# Editing a minibinder against a phosphotransferase IIB component

The target is the lichenan-specific phosphotransferase enzyme IIB component from Bacillota.

Target sequence: MKIVLCCAGGFSTTMLMDSMKNTIKKSEKLKEKDFKFIAIPVDILESEVEGCDAVVVGPQIAHKLDYIKSIIDPHEIPYVVVDKETYGKMDGATVLKKVLIECKKADMKKIK

Starting minibinder, 67 residues: NSEKEYKKAVEFMKKRGFEDAEDSDWVTAAIKFLVYVEENPDKYSEEDIKKAEKIAEKAYDMFIKGN

Co-folded model of the target and the binder:
Amino acid sequence: MKIVLCCAGGFSTTMLMDSMKNTIKKSEKLKEKDFKFIAIPVDILESEVEGCDAVVVGPQIAHKLDYIKSIIDPHEIPYVVVDKETYGKMDGATVLKKVLIECKKADMKKIK
Amino acid sequence: NSEKEYKKAVEFMKKRGFEDAEDSDWVTAAIKFLVYVEENPDKYSEEDIKKAEKIAEKAYDMFIKGN
């Protein structure tokens, strides 16, 4: 599963990513080897859509959501917009949970 | 624990007319219900939608923990 994070960048993005990875590390059901996390500026999002399973949108760039959707909607890639409280806490468990929910919803709508 | 939460969610879903409440697993059932509620806004209140979201969140909390 390839998860692309479009956040403000810098240390806060790295901390959120690490919190999500730690949640997977502690899980009995999830395997670290099944996940790939990439943090990028929104400007290069189009170059990362190949094999992308979900996009995480930081609260600082939520105003660019229409642009992000123009890139990911044609590929049917689900997204999560992280609220300021969840981001401020670096609550990777909550973000990961929301990503998994959106991915499962997308899978069901495709009628595989 | 997880079985109690599953049975509560199944009962709630059945009372709201969801036919697939007893799926093979808790996550699948919860997400099917959430999709159904989101696709049928005429049938469900805002409180029903929030409950469906909480059911899905609980299902994934239990899955991630391995319960």

All structures and binding changes here are computed predictions, not experimental observations.

Step 1. The starting binder, the first baseline, receives Ile31Thr, Tyr60Phe and Gly66Asn. Predicted binding is essentially unchanged, so the edits are dropped. Thr31 loses contact with target Ile101. Phe60, lacking the hydroxyl, gives up a hydrogen bond to the backbone of target Leu100 but reaches Lys104. Asn66 settles against target Glu28 and Lys29, and binder Thr28 gains a hydrogen bond to Lys104. The gains and losses may cancel.

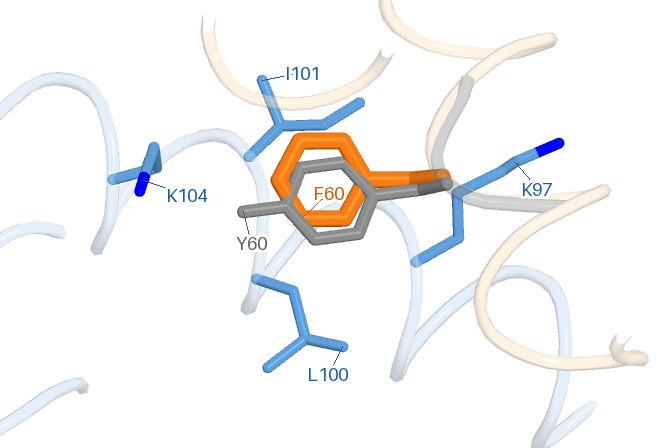
Tyr60Phe beside target Lys97, Leu100, Ile101 and Lys104, with the old side chain gray, the new one orange and target residues blue. The close-ups each come from a single predicted structure, whose polar contacts are dashed; a bond that most other predictions lack is treated as absent in the text.

Step 2. With Ala56Val, Tyr60Leu and Ile64Leu, predicted binding is reduced. Val56 makes fuller contact with target Ile101, but Leu60 and Leu64 both lose target Leu100, and the hydrogen bonds to Leu100 and Ser27 disappear. Those losses probably outweigh the added packing. The baseline stays.

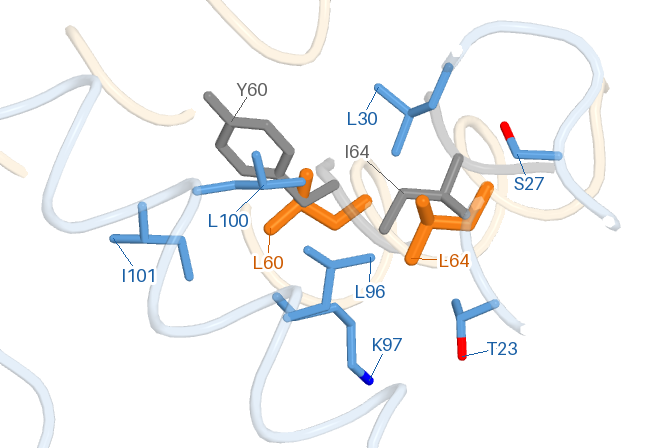
Ile64Leu and Tyr60Leu near target Ser27, Leu30, Lys97, Leu100 and Ile101.

Step 3. Val35Tyr, Tyr60Ile and Ile64Val together reduce predicted binding and are not kept. Tyr35 holds target Lys109 but leaves Lys105. Ile60 preserves the packing of tyrosine without its hydrogen bond, and the shorter Val64 no longer reaches target Leu100. Each edit gives something up, so none can be singled out.

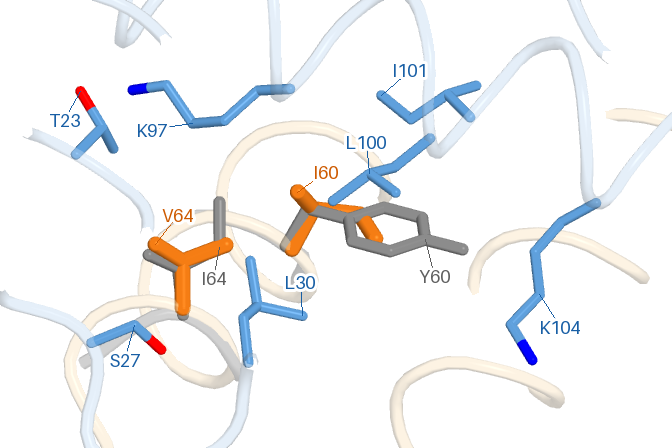
Ile64Val and Tyr60Ile with target Ser27, Leu30, Lys97, Leu100 and Ile101.

Step 4. The edits are Ile31Val and Phe63Tyr, and predicted binding improves. Val31 keeps target Lys104, Lys105 and Met108 but releases Ile101, against which binder Ala56 now rests. Tyr63 lies on target Lys29, as phenylalanine does. Binder Glu57 and Ile64 lose their packing with target Lys97 and Leu100, respectively. The smaller valine may let the helices seat differently, though the contacts give no clear explanation. Both edits enter the baseline.

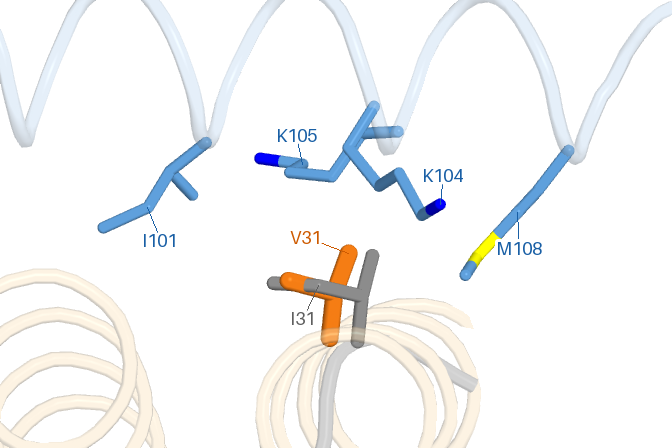
Ile31Val among target Ile101, Lys104, Lys105 and Met108.

Step 5. Lys15Ser, Glu57Met and Tyr60Met improve predicted binding and are carried forward. Met57 trades a salt bridge with target Lys98 for packing across Thr94, Lys97 and Lys98, while retaining Ile101. Met60 covers target Lys97, Leu100 and Ile101 without tyrosine's hydrogen bond. Binder position 15 has no lasting target contact in either form. Flexible, nonpolar methionine plausibly suits this patch because lysines offer long hydrocarbon stems as well as charged tips.

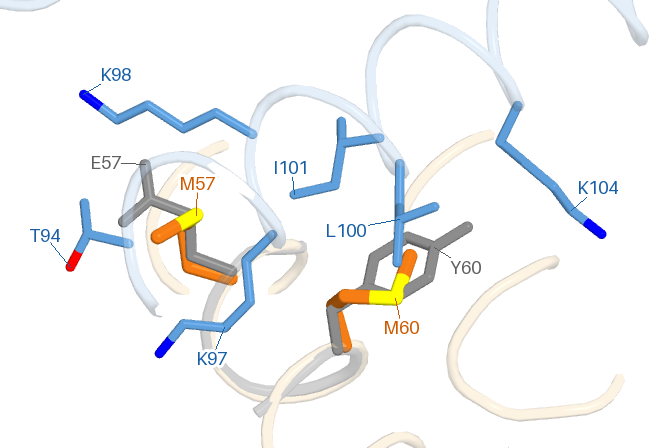
Tyr60Met and Glu57Met along target Thr94, Lys97, Lys98, Leu100 and Ile101.

Step 6. After Glu39Gln and Ala56Trp, predicted binding is greatly reduced. Gln39 adds a hydrogen bond to target Lys112 and Trp56 extends to Lys98, yet binder Met57 loses target Ile101. The bulky indole may crowd its neighbour off that hydrophobic residue, at a cost the new contacts do not repay. Neither edit is kept.

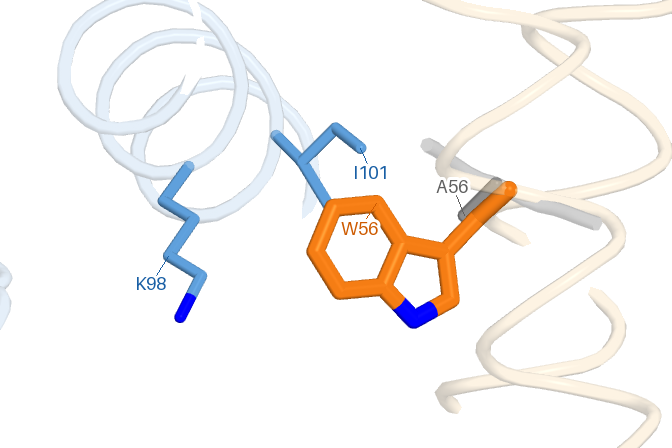
Ala56Trp next to target Lys98 and Ile101.

Step 7. Pairing Val31Leu with Asp61Ser reduces predicted binding, leaving the baseline in place. Leu31 reaches target Ile101 but loses Lys105, and a hydrogen bond from binder Thr28 to target Lys104 is lost. Ser61 offers target Lys97 only a hydrogen bond, where aspartate supplies packing and a salt bridge. Either the altered shape or the missing charge could be responsible.

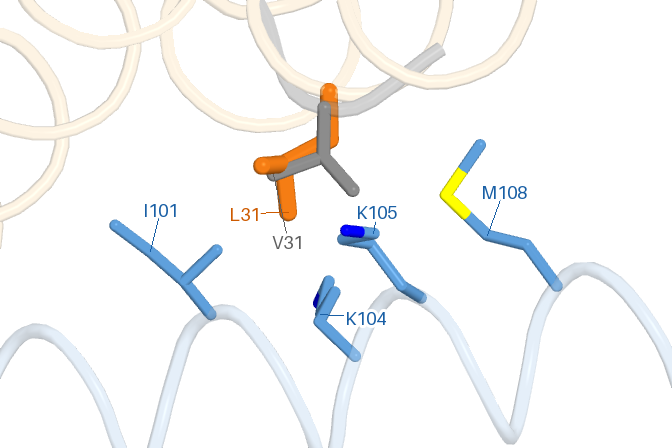
Val31Leu facing target Ile101, Lys104, Lys105 and Met108.

Step 8. This step combines Leu34Tyr, Met60Ile and Lys65Gly; predicted binding is reduced. The contacts explain little: Tyr34 adds target Ile101, Ile60 has the same partners as methionine, and Gly65 loses only a glancing touch on target Glu28. Branched isoleucine may fit less closely, or glycine may loosen the end of the binder's third helix. The edits are set aside.

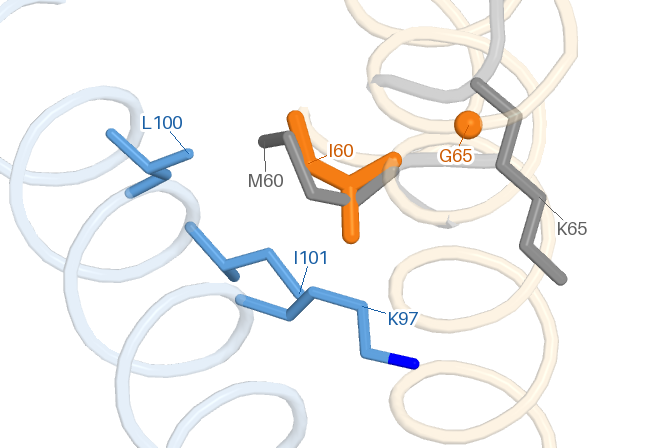
Met60Ile and Lys65Gly, shown with target Lys97, Leu100 and Ile101.

Step 9. Glu38Val and Tyr63Phe leave predicted binding about the same, and the baseline stands. Val38 forfeits the salt bridge to target Lys105, while Phe63 still leans on target Lys29. Unless the edits offset each other, neither that bridge nor the tyrosine hydroxyl matters much, which tentatively points to Val31 as the useful edit in step 4.

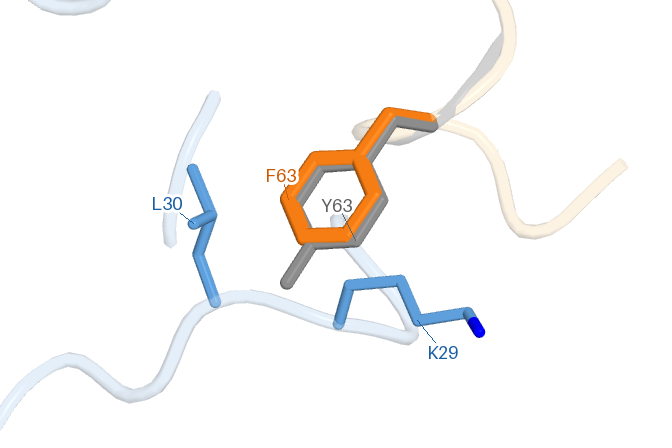
Tyr63Phe beside target Lys29 and Leu30.

Step 10. With Val31Glu and Asp61Phe, predicted binding is sharply reduced. The variant cannot be placed reliably on the target, so its contacts are unknown. In the baseline, Val31 nestles among target Lys104, Lys105 and Met108, and Asp61 pairs with Lys97. Burying a charge at one site while removing a charge pair at the other is a likely cause. Both edits are discarded.

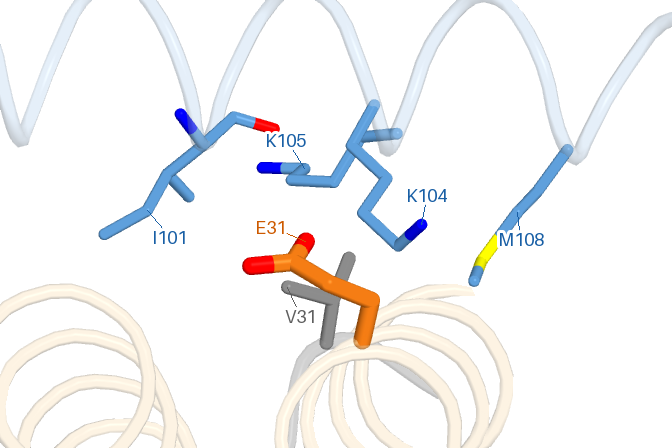
Val31Glu with target Ile101, Lys104, Lys105 and Met108.

Step 11. Lys32Ile and Ile64Thr reduce predicted binding and are dropped. Ile32 meets target Met108, just as lysine does. Thr64 retains the backbone hydrogen bond to target Ser27 and the contact with Leu30, but loses Lys97. A smaller, more polar side chain probably fills this site less well.

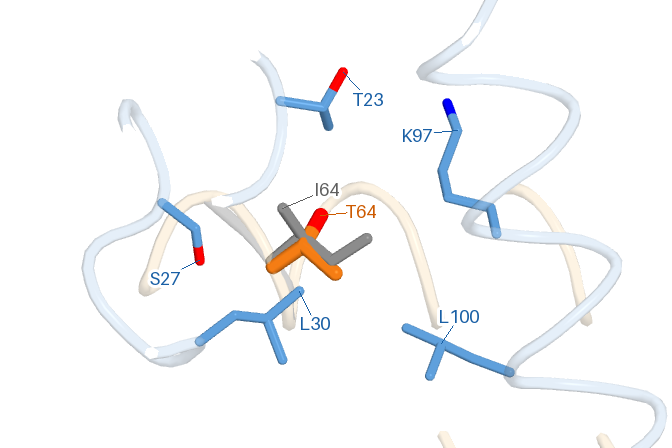
Ile64Thr near target Ser27, Leu30, Lys97 and Leu100.

Step 12. The baseline is given Val35Thr and Met57Tyr, and predicted binding is reduced. Thr35 only grazes target Lys105, where valine sits firmly. Tyr57 forms hydrogen bonds to target Thr94 and Lys97 but abandons Lys98 and Ile101. The new polar contacts appear to be a poor exchange for nonpolar coverage, and the edits go no further.

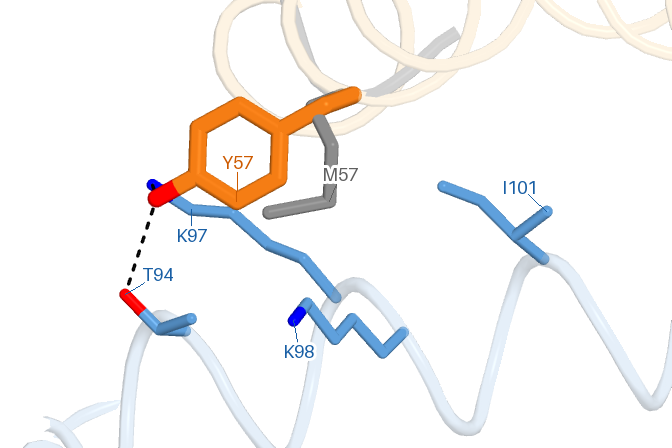
Met57Tyr among target Thr94, Lys97, Lys98 and Ile101.

Step 13. Met57Tyr, now alongside Asp61Tyr, greatly reduces predicted binding. Tyr57 makes the same contacts as in step 12, while Tyr61 lies against target Lys97 with no salt bridge. The larger drop suggests that replacing Asp61 this way costs more than Val35Thr, consistent with a useful charge pair at Lys97. The baseline is retained.

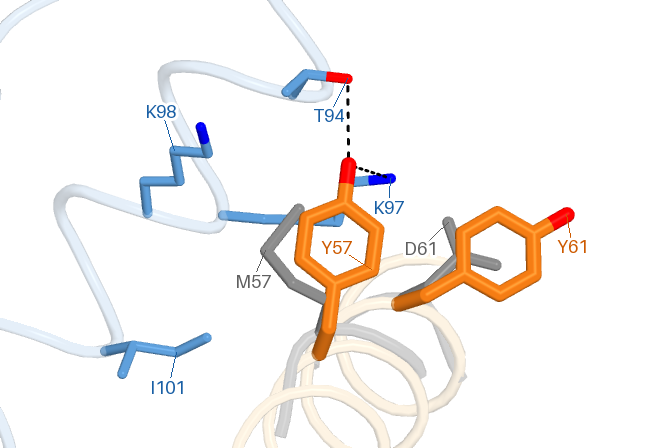
Met57Tyr and Asp61Tyr beside target Thr94, Lys97, Lys98 and Ile101.

Step 14. Under Val31Ala, Ala56Leu and Met60Phe, predicted binding is much reduced. Ala31 falls short of target Lys105, Leu56 adds bulk at target Ile101 without finding another partner, and Phe60 swaps target Lys97 for Lys104. Too little volume at binder position 31 and too much at 56 may both contribute. None of the edits is adopted.

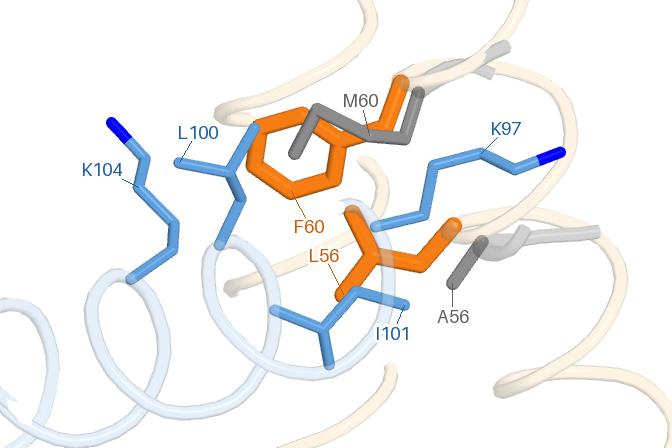
Met60Phe and Ala56Leu with target Lys97, Leu100, Ile101 and Lys104.

Step 15. Met57Asp, Met60Phe and Gly66Asn reduce predicted binding, so the baseline holds. The short Asp57 touches only target Lys97, losing Thr94, Lys98 and Ile101, and forms no salt bridge despite the nearby lysines. Phe60 keeps methionine's partners and adds target Lys104, while Asn66 merely brushes target Lys29. The lost reach at binder position 57 seems the likeliest cause.

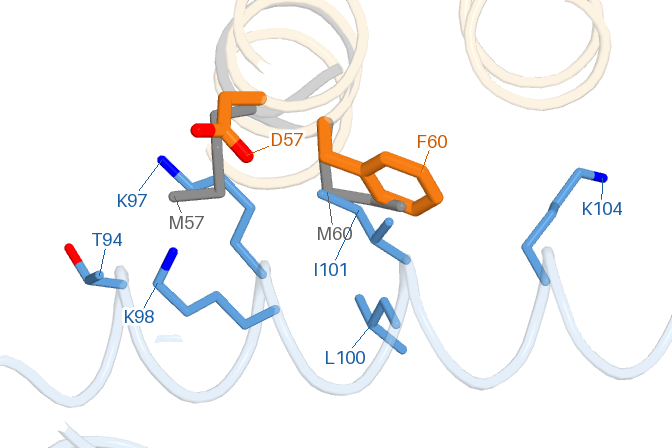
Met60Phe and Met57Asp along target Thr94, Lys97, Lys98, Ile101 and Lys104.

Step 16. With Trp26Phe and Val35Ile, predicted binding is greatly improved. Where valine contacts only target Lys105, Ile35 also spans Met108 and Lys109, so its extra carbon plausibly extends the nonpolar packing. Binder position 26 makes no consistent target contact before or after, but could act through the binder's own fold, and the two effects are not separated. Both edits join the baseline.

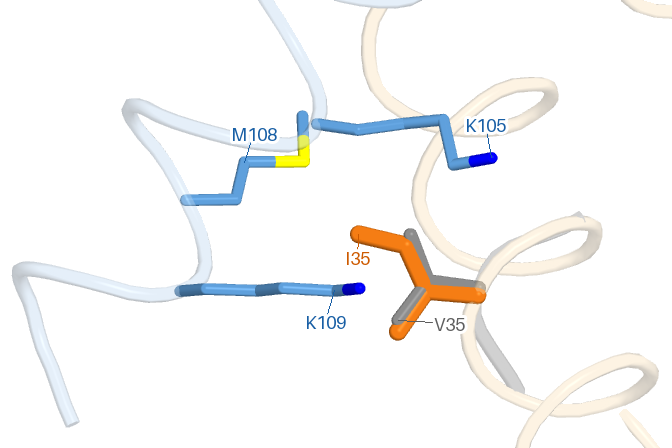
Val35Ile facing target Lys105, Met108 and Lys109.

Step 17. Leu34Ile and Ala56Glu strongly reduce predicted binding and are rejected. The edited positions keep their target partners, Lys105 and Ile101 respectively, but binder Thr28 loses target Met108. Pressing a carboxylate against hydrophobic Ile101 is probably costly, and the different branching of Ile34 might also shift the binder's second helix.

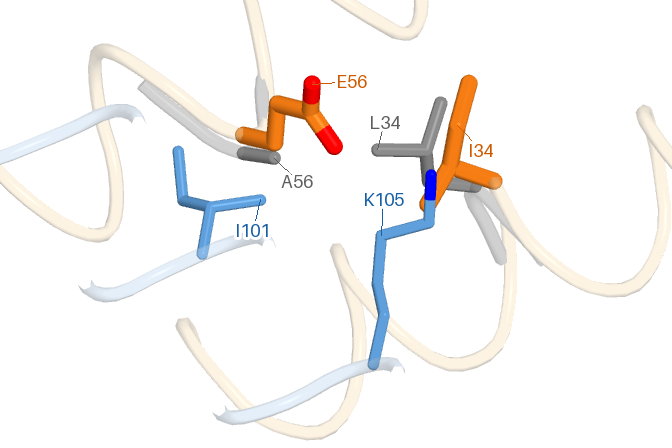
Leu34Ile and Ala56Glu next to target Ile101 and Lys105.

Step 18. The edits are Glu39Asp, Met60Gly and Gly66Asn; predicted binding is steeply reduced. Asp39 remains marginal and Asn66 has no stable partner. Gly60 loses target Leu100 and Ile101 and hardly reaches Lys97. Its neighbours rearrange: binder Met57 leaves target Thr94, and the backbone hydrogen bond to target Ser27 passes from binder Ile64 to Tyr63. Glycine likely leaves a gap in the interface and weakens the helix. The baseline stays.

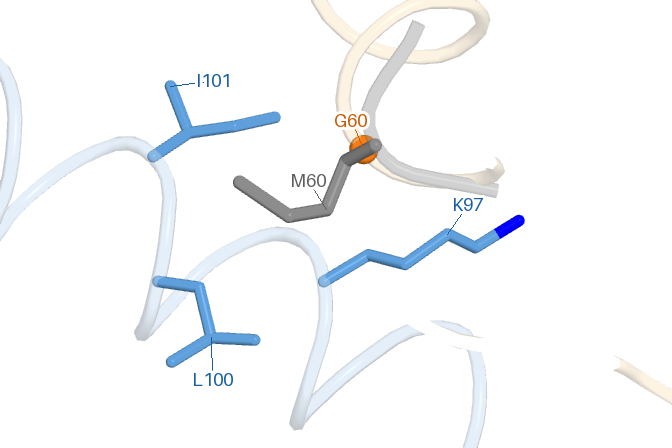
Met60Gly opposite target Lys97, Leu100 and Ile101.

Step 19. Val31Trp with Ile64Glu greatly reduces predicted binding, and neither is kept. No dependable bound arrangement emerges, so only the baseline's contacts offer clues. Tryptophan may be too large for the space by target Lys104, Lys105 and Met108, while glutamate would put a charge against hydrophobic target Leu30.

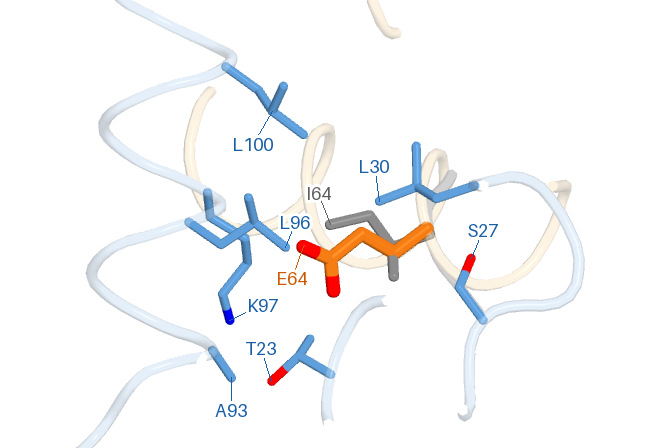
Ile64Glu, with the variant laid onto the baseline's pose, near target Ser27, Leu30, Lys97 and Leu100.

The best design is the baseline from step 16, carrying Lys15Ser, Trp26Phe, Ile31Val, Val35Ile, Glu57Met, Tyr60Met and Phe63Tyr. Its predicted binding is greatly improved over the start, and its interface is modelled with confidence.

Final sequence: NSEKEYKKAVEFMKSRGFEDAEDSDFVTAAVKFLIYVEENPDKYSEEDIKKAEKIAMKAMDMYIKGN

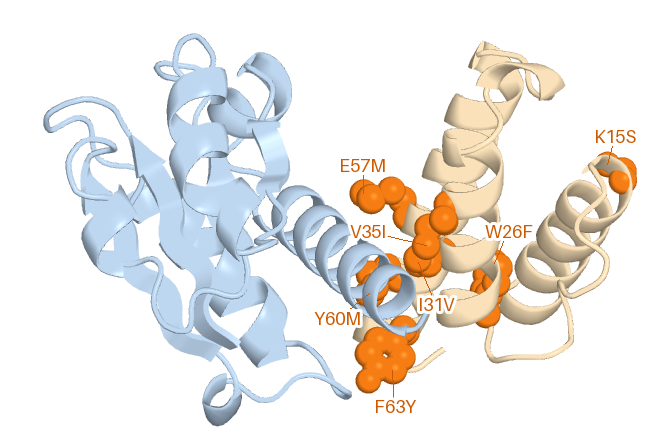
The whole final complex, with the target pale blue, the binder pale orange and side chains that differ from the start as orange spheres.

The predictions favor a binder that covers the target's lysine-rich helix, from Thr94 to Lys109, with well-sized nonpolar side chains. Because the edits always come in groups, preferences at single positions are inferred. On the binder's second helix, compact Val31 suits target Lys104, Lys105 and Met108, and Ile35 extends the packing to Lys109. On the third, small Ala56 sits by target Ile101, flexible Met57 and Met60 spread over Thr94, Lys97, Lys98, Leu100 and Ile101, and Ile64 links target Leu30 and Lys97 while making a backbone hydrogen bond to Ser27.

Among polar contacts, the predictions favor keeping binder Asp61 paired with target Lys97, whereas the salt bridges of binder Glu38 and Glu57 appear dispensable. Either tyrosine or phenylalanine seems to serve at binder position 63. They disfavor anything larger than alanine at 56, charge or extremes of size at 31, threonine or tyrosine at 35, aspartate or tyrosine at 57, glycine or branched aliphatic side chains at 60, and even conservative replacements of Ile64.